# A nanobody on the surface of acylphosphatase

The binder covers a patch of acylphosphatase made of one face of a helix, the strands beside it and a segment near the N-terminus. Valines and alanine lie here among polar and charged residues. Every binding effect and structure described below is computed rather than measured.

Target sequence: MKEARSESVGDQPVRVTVFVRGQVQGVGFRWWTRARALELGLAGHARNTDDGRVEVVAQGSRLAVARLVSLLGEQPSTTRRPGHVSGLSTPLEGSLRDDLSGFLER

Starting nanobody: QVQLVETGGGLVQAGGSLRLSCAASGRILGIFDNAWFRQAPGTEREFVALITPSGRTQYADSVKGRFVISRDNDKNMAYLQMNSLKSEDTAIYYCGAGLSLGGGPSRGPGAYAYWGQGTQVTVSS

Backbone model:
Amino acid sequence: MKEARSESVGDQPVRVTVFVRGQVQGVGFRWWTRARALELGLAGHARNTDDGRVEVVAQGSRLAVARLVSLLGEQPSTTRRPGHVSGLSTPLEGSLRDDLSGFLER
Amino acid sequence: QVQLVETGGGLVQAGGSLRLSCAASGRILGIFDNAWFRQAPGTEREFVALITPSGRTQYADSVKGRFVISRDNDKNMAYLQMNSLKSEDTAIYYCGAGLSLGGGPSRGPGAYAYWGQGTQVTVSS
């Protein structure tokens, strides 16, 4: 039996939306975001918006969502993040969705 | 990944002052809450102070008026100025970082995804 280590108090699920600014469309950024989100066990999507940003919606544990947001915003990237991130919007919490599975590029 | 390193701990006489620093690796674009917690032997990790990305602060009742938390986002640093120190302030002090969400910051340690290894503060009488 495996025992996972975590900060268990913050394991309540959360759904968070953040918009990523920069050179993030057409550079593989949504694919990279999906890969990181799946590694973290997050459901949601990364979607190109008409104004040149990428909308990232992630649902899962509070700690896993925080790790994804850190990867999106860190400078320099430790995970060979494609393109160039100039900023993130303030993350906004939304209502949980029980019909989600996986993480999509849109 | 964000790594946090605390410095500035040490031995100080009661009534004295000490300034703790928390250096973060990797630039985070000002979206995490920073907090200080402390832990004395045989106790649970206790909330001390927090500061949000917008600069709002909260303090444990036991430290209000004596401690001041601040941050410098350009340097990716957080600070805890501790004045009028008392023997009951003796503890290992930990810096934490966690996502700031719309429900407001949390005083619970489980809301913080990243932690330093801690720095010892000892207040002699």

Numbering runs sequentially along each chain and follows no antibody scheme. Replacements are always in the binder, chiefly in its recognition loops CDR1 and CDR3. Each mutant is built from, and compared with, the incumbent: the best design so far.

## CDR3 and the helix face

Binder L99 rests on target V65, A66 and V69, binder L101 on target V16 and R62, and binder G110 shares a backbone hydrogen bond with target G10. Is L99I+L101K+G110F positive, negative or null for affinity?

Prediction: Strongly negative, most likely. No reliable complex emerges. A charge entering a partly nonpolar site may contribute, but the three replacements cannot be separated.

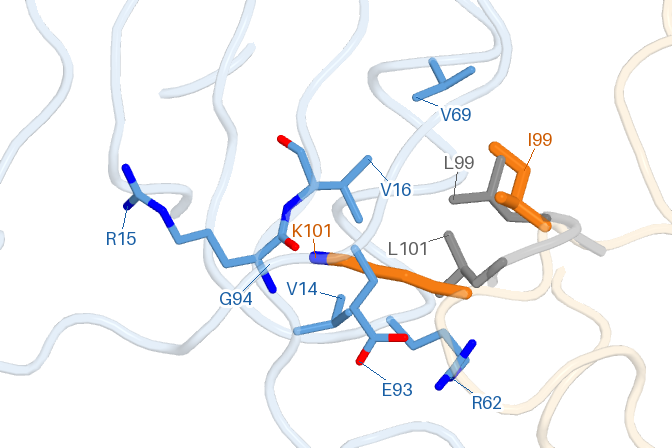
L99I and L101K are overlaid on the earlier pose near target V16, R62 and V69, with old side chains gray, new ones orange and target residues blue. In every panel, a dashed line is a polar contact in that particular model; the text goes by what most predictions agree on, which may be fewer bonds.

L99M+G110K alters the same helix contact and backbone bond. Does this mutant bind more tightly than the incumbent?

Prediction: No, less tightly. M99 keeps leucine's partners and adds target P91, while K110 loses the bond and only grazes target E7, V9 and G10. That loss may outweigh the added packing.

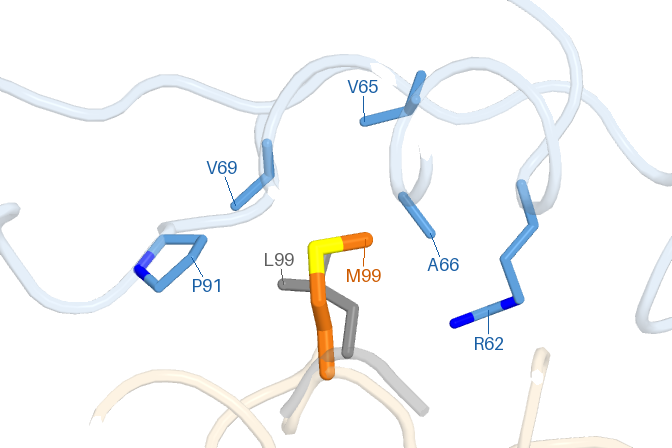
L99M is shown with target V65, A66, V69 and P91.

Binder L101 lies against target V16 and R62, while binder Y114 both touches and hydrogen-bonds to target S70. Is L101F+Y114K a better binder, a worse binder or equivalent?

Prediction: A far worse binder, with no dependable placement. Lysine may be a poor stand-in for tyrosine's ring and hydroxyl, or phenylalanine may not fit leucine's space.

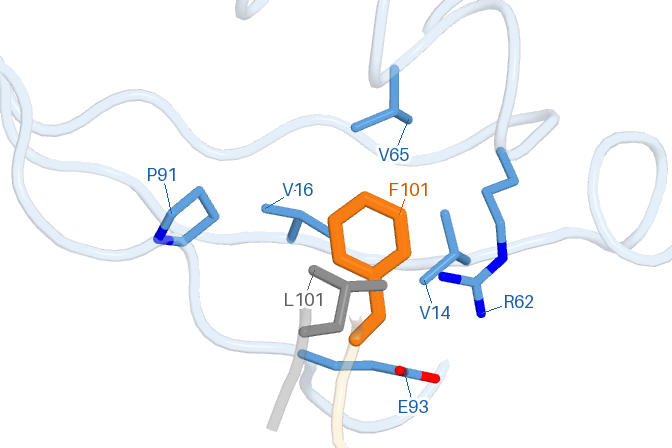
L101F is shown with target V14, V16 and R62.

Binder I31 brushes target V69 and L88, binder S106 has no lasting contact, and binder G110 bonds to target G10. Is there any binding penalty from I31F+S106T+G110D?

Prediction: None; it is a large bonus, and this mutant becomes the incumbent. F31 lies against target L88 and P91, a nonpolar surface suited to a ring, and T106 grazes target V9. D110 keeps the backbone bond, contacts target S8 and V9, and hydrogen-bonds to the V9 backbone. Binder Q1 also gains contacts with target S70 and L71, and binder G26 a backbone bond with target Q75. The benefit could come from any of these.

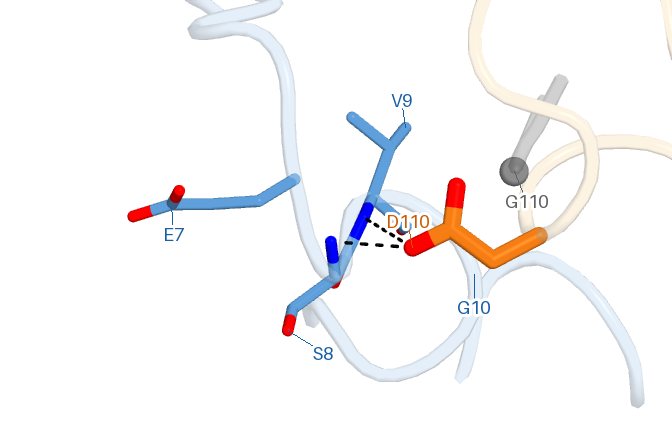
G110D is shown with target S8, V9 and G10.

Binder R27 skims target Q75. Binder L99 covers target V65, A66 and V69, and its backbone now bonds to target R62. Does R27K+L99I hold the target more tightly?

Prediction: Seemingly not; its grip loosens greatly, and its placement is uncertain. Both mutants carrying L99I have fared badly, suggesting that a branch next to the backbone fits poorly there.

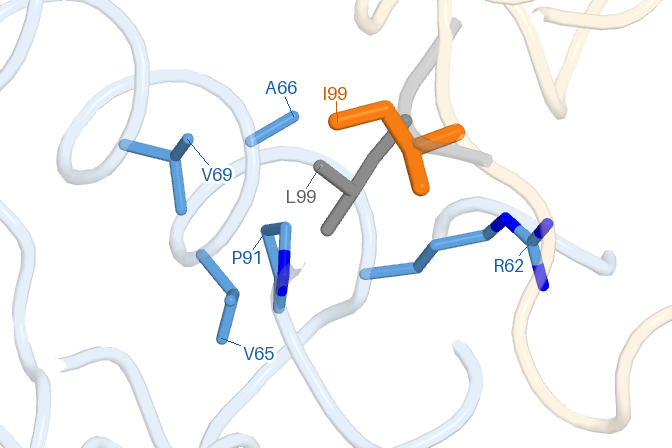
L99I is overlaid on the earlier pose beside target V65, A66 and V69.

## The helix and its neighboring loops

Binder G98 makes no regular contact, and binder G103 only just reaches target E93. Would G98A+G103S be an upgrade for binding?

Prediction: Yes, an upgrade, and both replacements carry forward. S103 hydrogen-bonds to target E93 through backbone and side chain, and binder L101 settles against E93 too, though binder Q1 loses target S70 and L71. A hydroxyl suits a carboxylate, but A98, still without contact, might also help by stiffening the loop.

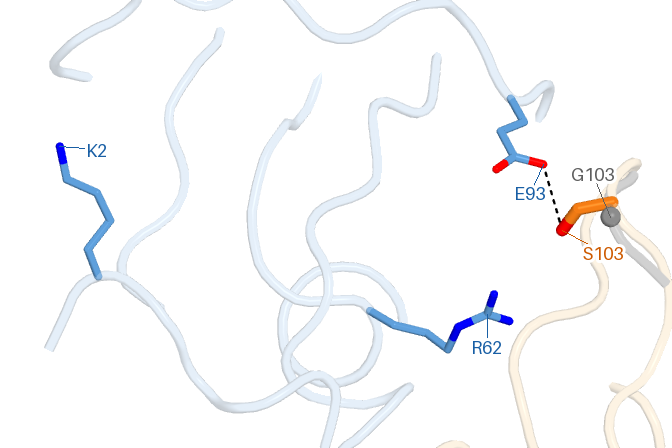
G103S is shown with target K2, R62 and E93.

Binder I28 now sits on target G73 and E74, binder F32 grazes target A66 and S70, and binder Y114 bonds to S70. How does I28V+F32Y+Y114R rate for affinity: positive, negative or null?

Prediction: Strongly negative, most likely. No convincing bound arrangement appears. Losing the ring at 114 is a plausible cause, though either CDR1 change could matter.

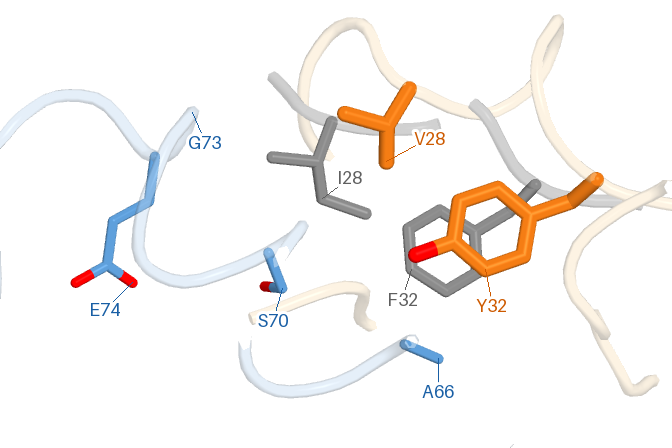
I28V and F32Y are shown with target A66, S70, G73 and E74.

Binder S103 bonds to target E93, the backbone of binder A113 to target R67, and binder Y114 to target S70. Does S103A+A113S+Y114G bind more tightly than the incumbent?

Prediction: No, far less tightly. A103 scarcely reaches E93, and S113 and G114 have no stable partners. Contacts also shift around CDR1, where G26 loses target Q75. Giving up hydrogen bonds at several sites probably explains the drop.

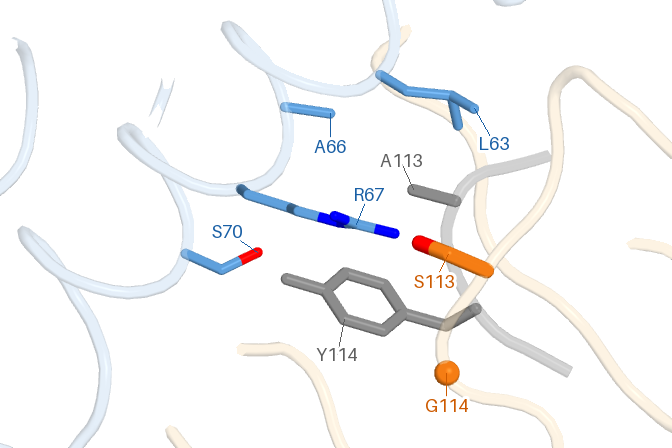
Y114G and A113S are shown with target A66, R67 and S70.

Binder I28 contacts target G73 and E74, binder L101 leans on target E93, and binder A113 bonds to target R67. Is I28T+L101I+A113T better, worse or equivalent as a binder?

Prediction: Much worse. I101 adds target V14, V16 and R62, and T113 rests on target A66 and R67 without the backbone bond. T28 disengages, and binder Q1 and G26 lose their bonds to target T78 and Q75. Extra CDR3 packing apparently cannot repay these losses.

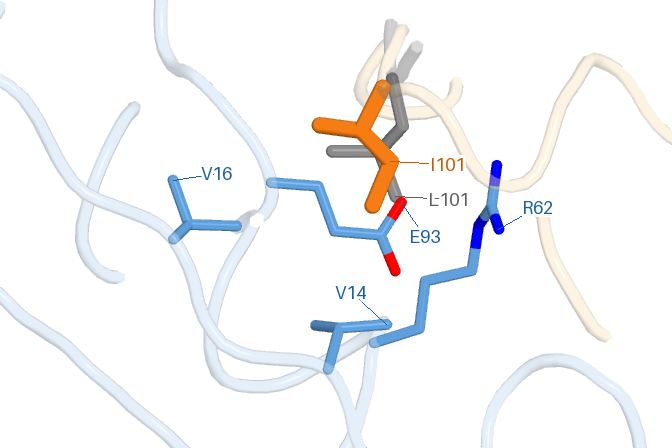
L101I is shown with target V14, V16, R62 and E93.

Binder R27 lightly touches target Q75, and binder L101 rests on target E93. Does R27Y+L101V carry a binding penalty?

Prediction: Yes, a heavy one. Without a trustworthy complex, the cause is unclear: valine may be too short, or tyrosine may disturb CDR1.

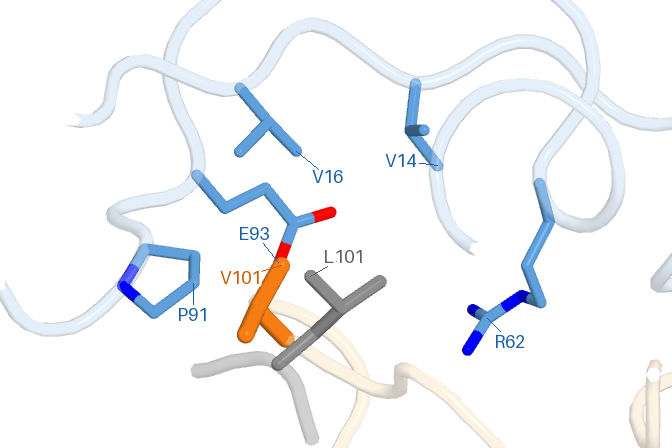
L101V is overlaid on the earlier pose near target V14, V16 and E93.

Binder S100 brushes target P91, while binder Y114 engages target S70. Does S100I+Y114D hold on more tightly?

Prediction: Seemingly not; its grip loosens sharply, leaving no well-defined pose. Aspartate lacks tyrosine's reach and flat surface, which may matter, although added bulk at 100 could share the blame.

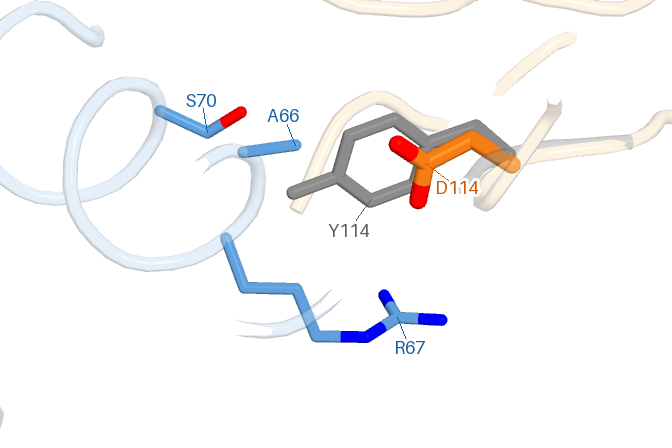
Y114D is overlaid on the earlier pose beside target A66, R67 and S70.

## CDR1 and the rim of the interface

Neither G30 nor N34 of the binder keeps contact with the target. Suppose G30K+N34V is swapped in: is that an upgrade for binding?

Prediction: Yes, an upgrade, and it becomes the incumbent. Neither new residue engages the target. Binder Q1 regains target L71, while binder D110 loses its backbone bond with target G10. These contacts do not explain the gain; an effect on loop shape is possible.

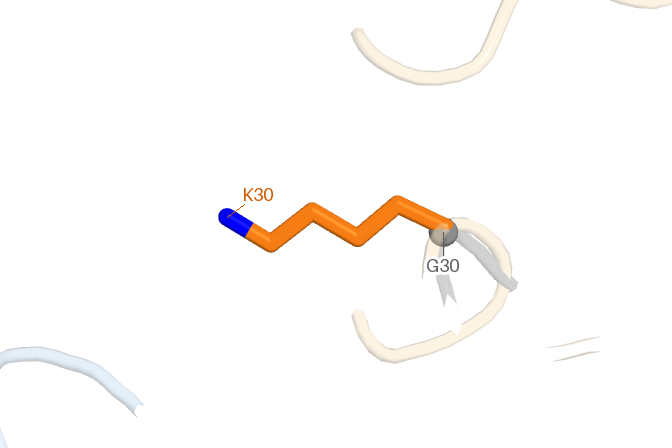
G30K is shown with no target residue near enough to draw.

Binder F31 covers target L88 and P91, and binder D110 hydrogen-bonds to target S8 and the V9 backbone. Is F31I+D110G, which restores the starting residues, positive, negative or null for affinity?

Prediction: Null, most likely, so the incumbent keeps F31 and D110. I31 retains P91, and G110 recovers the bond to target G10. Binder I28 and L101 pick up target S70 and V16, respectively, while binder L99 loses target V65. The F31 and D110 pair thus seems dispensable in this background, despite arriving with a large gain.

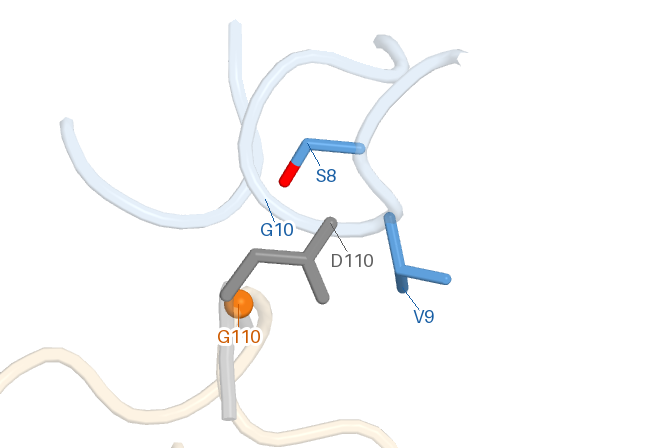
D110G is shown with target S8, V9 and G10.

Binder G26 shares a backbone bond with target Q75, binder S100 skims target P91, and binder S103 bonds to target E93. Does G26K+S100N+S103L bind more tightly than the incumbent?

Prediction: No, far less tightly, and it cannot be placed reliably. Leucine has no hydroxyl to offer E93, and replacing glycine may strain the backbone at 26.

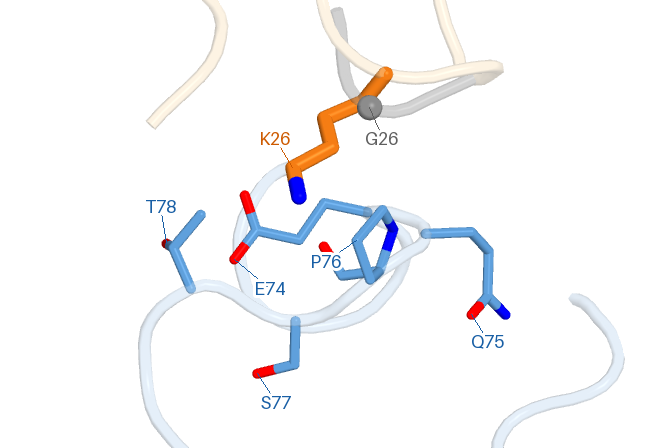
G26K is overlaid on the earlier pose near target E74, Q75 and T78.

Binder F31 lies on target L88 and P91, while binder G102 grazes target E93. Does F31N+G102K make a better binder, a worse one or an equivalent one?

Prediction: A worse binder. N31 keeps only P91, and K102 merely brushes target L92 and E93. Binder Q1 loses target L71, and binder I28 loses target G73. Since I31 also lacks the L88 packing yet is tolerated, asparagine's polarity or the loss of glycine at 102 seems the likelier cause.

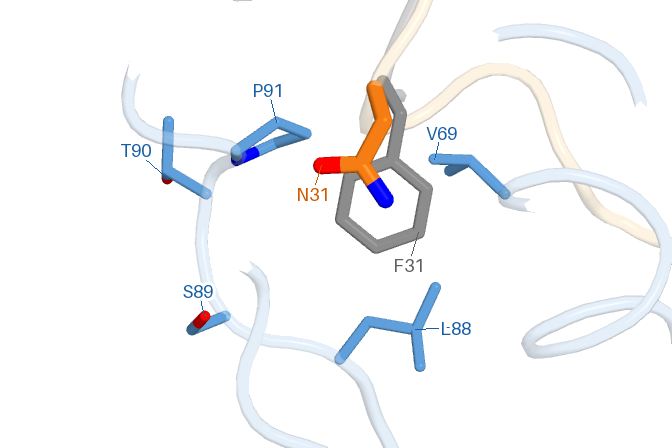
F31N is shown with target V69, L88 and P91.

## The central patch and its borders

Binder L99 sits on target V65, A66 and V69, and binder Y114 on target S70. Is there a binding penalty from L99V+Y114K?

Prediction: Yes, a large penalty, with no credible bound pose. Both replacements alter contacts with the same helix, and together they probably remove much of its cover.

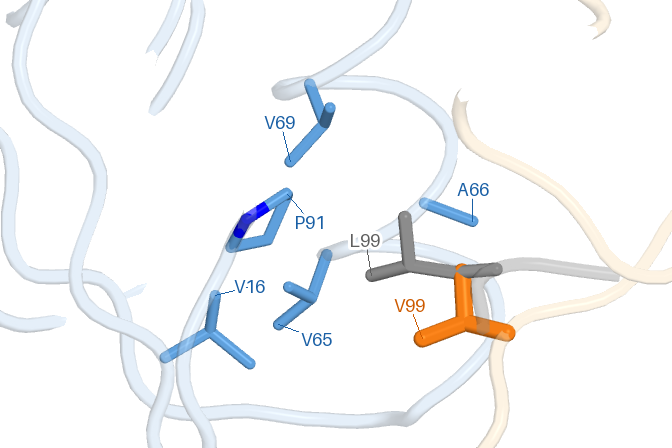
L99V is overlaid on the earlier pose beside target V65, A66 and V69.

Binder F32 lightly touches target A66 and S70, next to the nonpolar patch under binder L99. Does F32L+L99H hold the target more tightly?

Prediction: Seemingly not; its grip is much looser and its position unresolved. Polar histidine may be ill suited to the valines, and F32 may support the loops despite its faint contact.

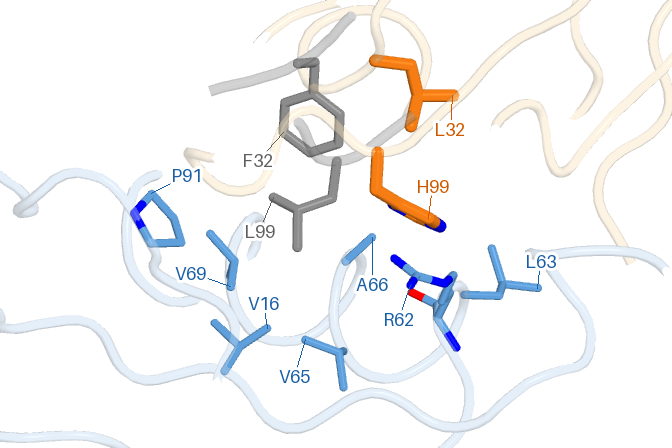
L99H and F32L are shown with target V65, A66 and V69.

Binder G26, S103 and D110 hydrogen-bond to target Q75, E93 and the S8–V9 segment, respectively. Would swapping in G26E+S103Q+D110P upgrade binding?

Prediction: No, it is a downgrade. E26 still bonds to the Q75 backbone but brings its negative charge close to target E74. Q103 keeps a bond to E93, while P110 only grazes target G10 and L63. Binder F31 gains packing, but binder Q1 loses target L71 and T78. Charge repulsion and lost hydrogen bonds are both plausible costs.

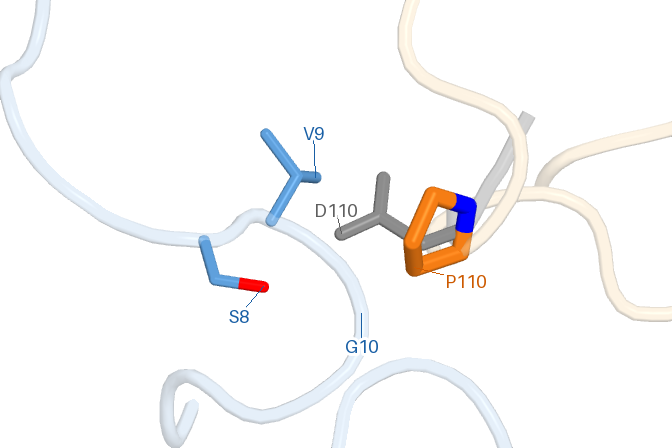
D110P is shown with target S8, V9 and G10.

Binder I28 rests against target G73 and E74, and binder F32 skims target A66 and S70. Is I28Y+F32L positive, negative or null for affinity?

Prediction: Strongly negative, most likely, with no reliable docking. Tyrosine may crowd the end of the helix. F32L is also suspect, since both mutants carrying it lose a defined pose.

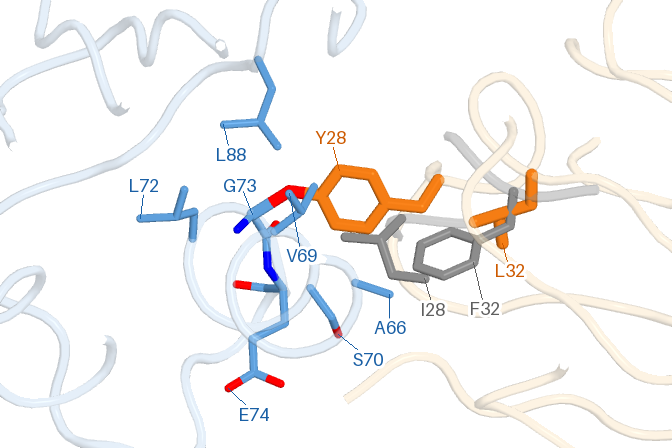
I28Y and F32L are shown with target A66, S70, G73 and E74.

## The whole interface

The best design carries G30K+I31F+N34V+G98A+G103S+S106T+G110D. It is predicted to bind far better than the starting nanobody, and its interface is modelled with confidence.

Final nanobody: QVQLVETGGGLVQAGGSLRLSCAASGRILKFFDVAWFRQAPGTEREFVALITPSGRTQYADSVKGRFVISRDNDKNMAYLQMNSLKSEDTAIYYCGAALSLGSGPTRGPDAYAYWGQGTQVTVSS

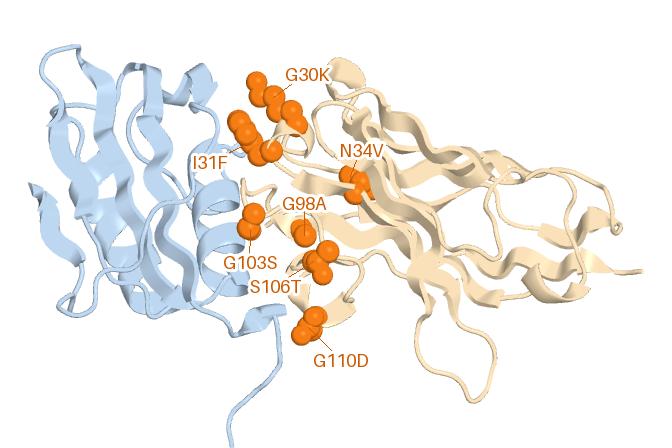
The final complex shows the target in pale blue and the binder in pale orange, with side chains that differ from the start as orange spheres.

The predictions favor keeping the binder's hold on the helix: leucine at 99 over target V65, A66 and V69, tyrosine at 114 on target S70, and isoleucine at 28 on target G73 and E74. They also favor leucine at 101, against target V14 and E93, and phenylalanine at 32. Every mutant altering these positions fares worse, although none changes one alone.

Around that core, the predictions favor a small hydrogen-bond donor at 103 facing target E93, with backbone bonds from binder G26 and A113 to target Q75 and R67. Position 31 appears to suit a nonpolar side chain on target P91, and 110 a residue that can bond to target S8–G10, as aspartate and glycine both do. Binder K30, V34, A98 and T106 accompany gains with little or no contact, so their individual roles remain open.

The computed results argue against polar or beta-branched residues at 99, removing the ring at 114, placing an acid beside target E74, and trading the rim's hydrogen bonds for extra packing.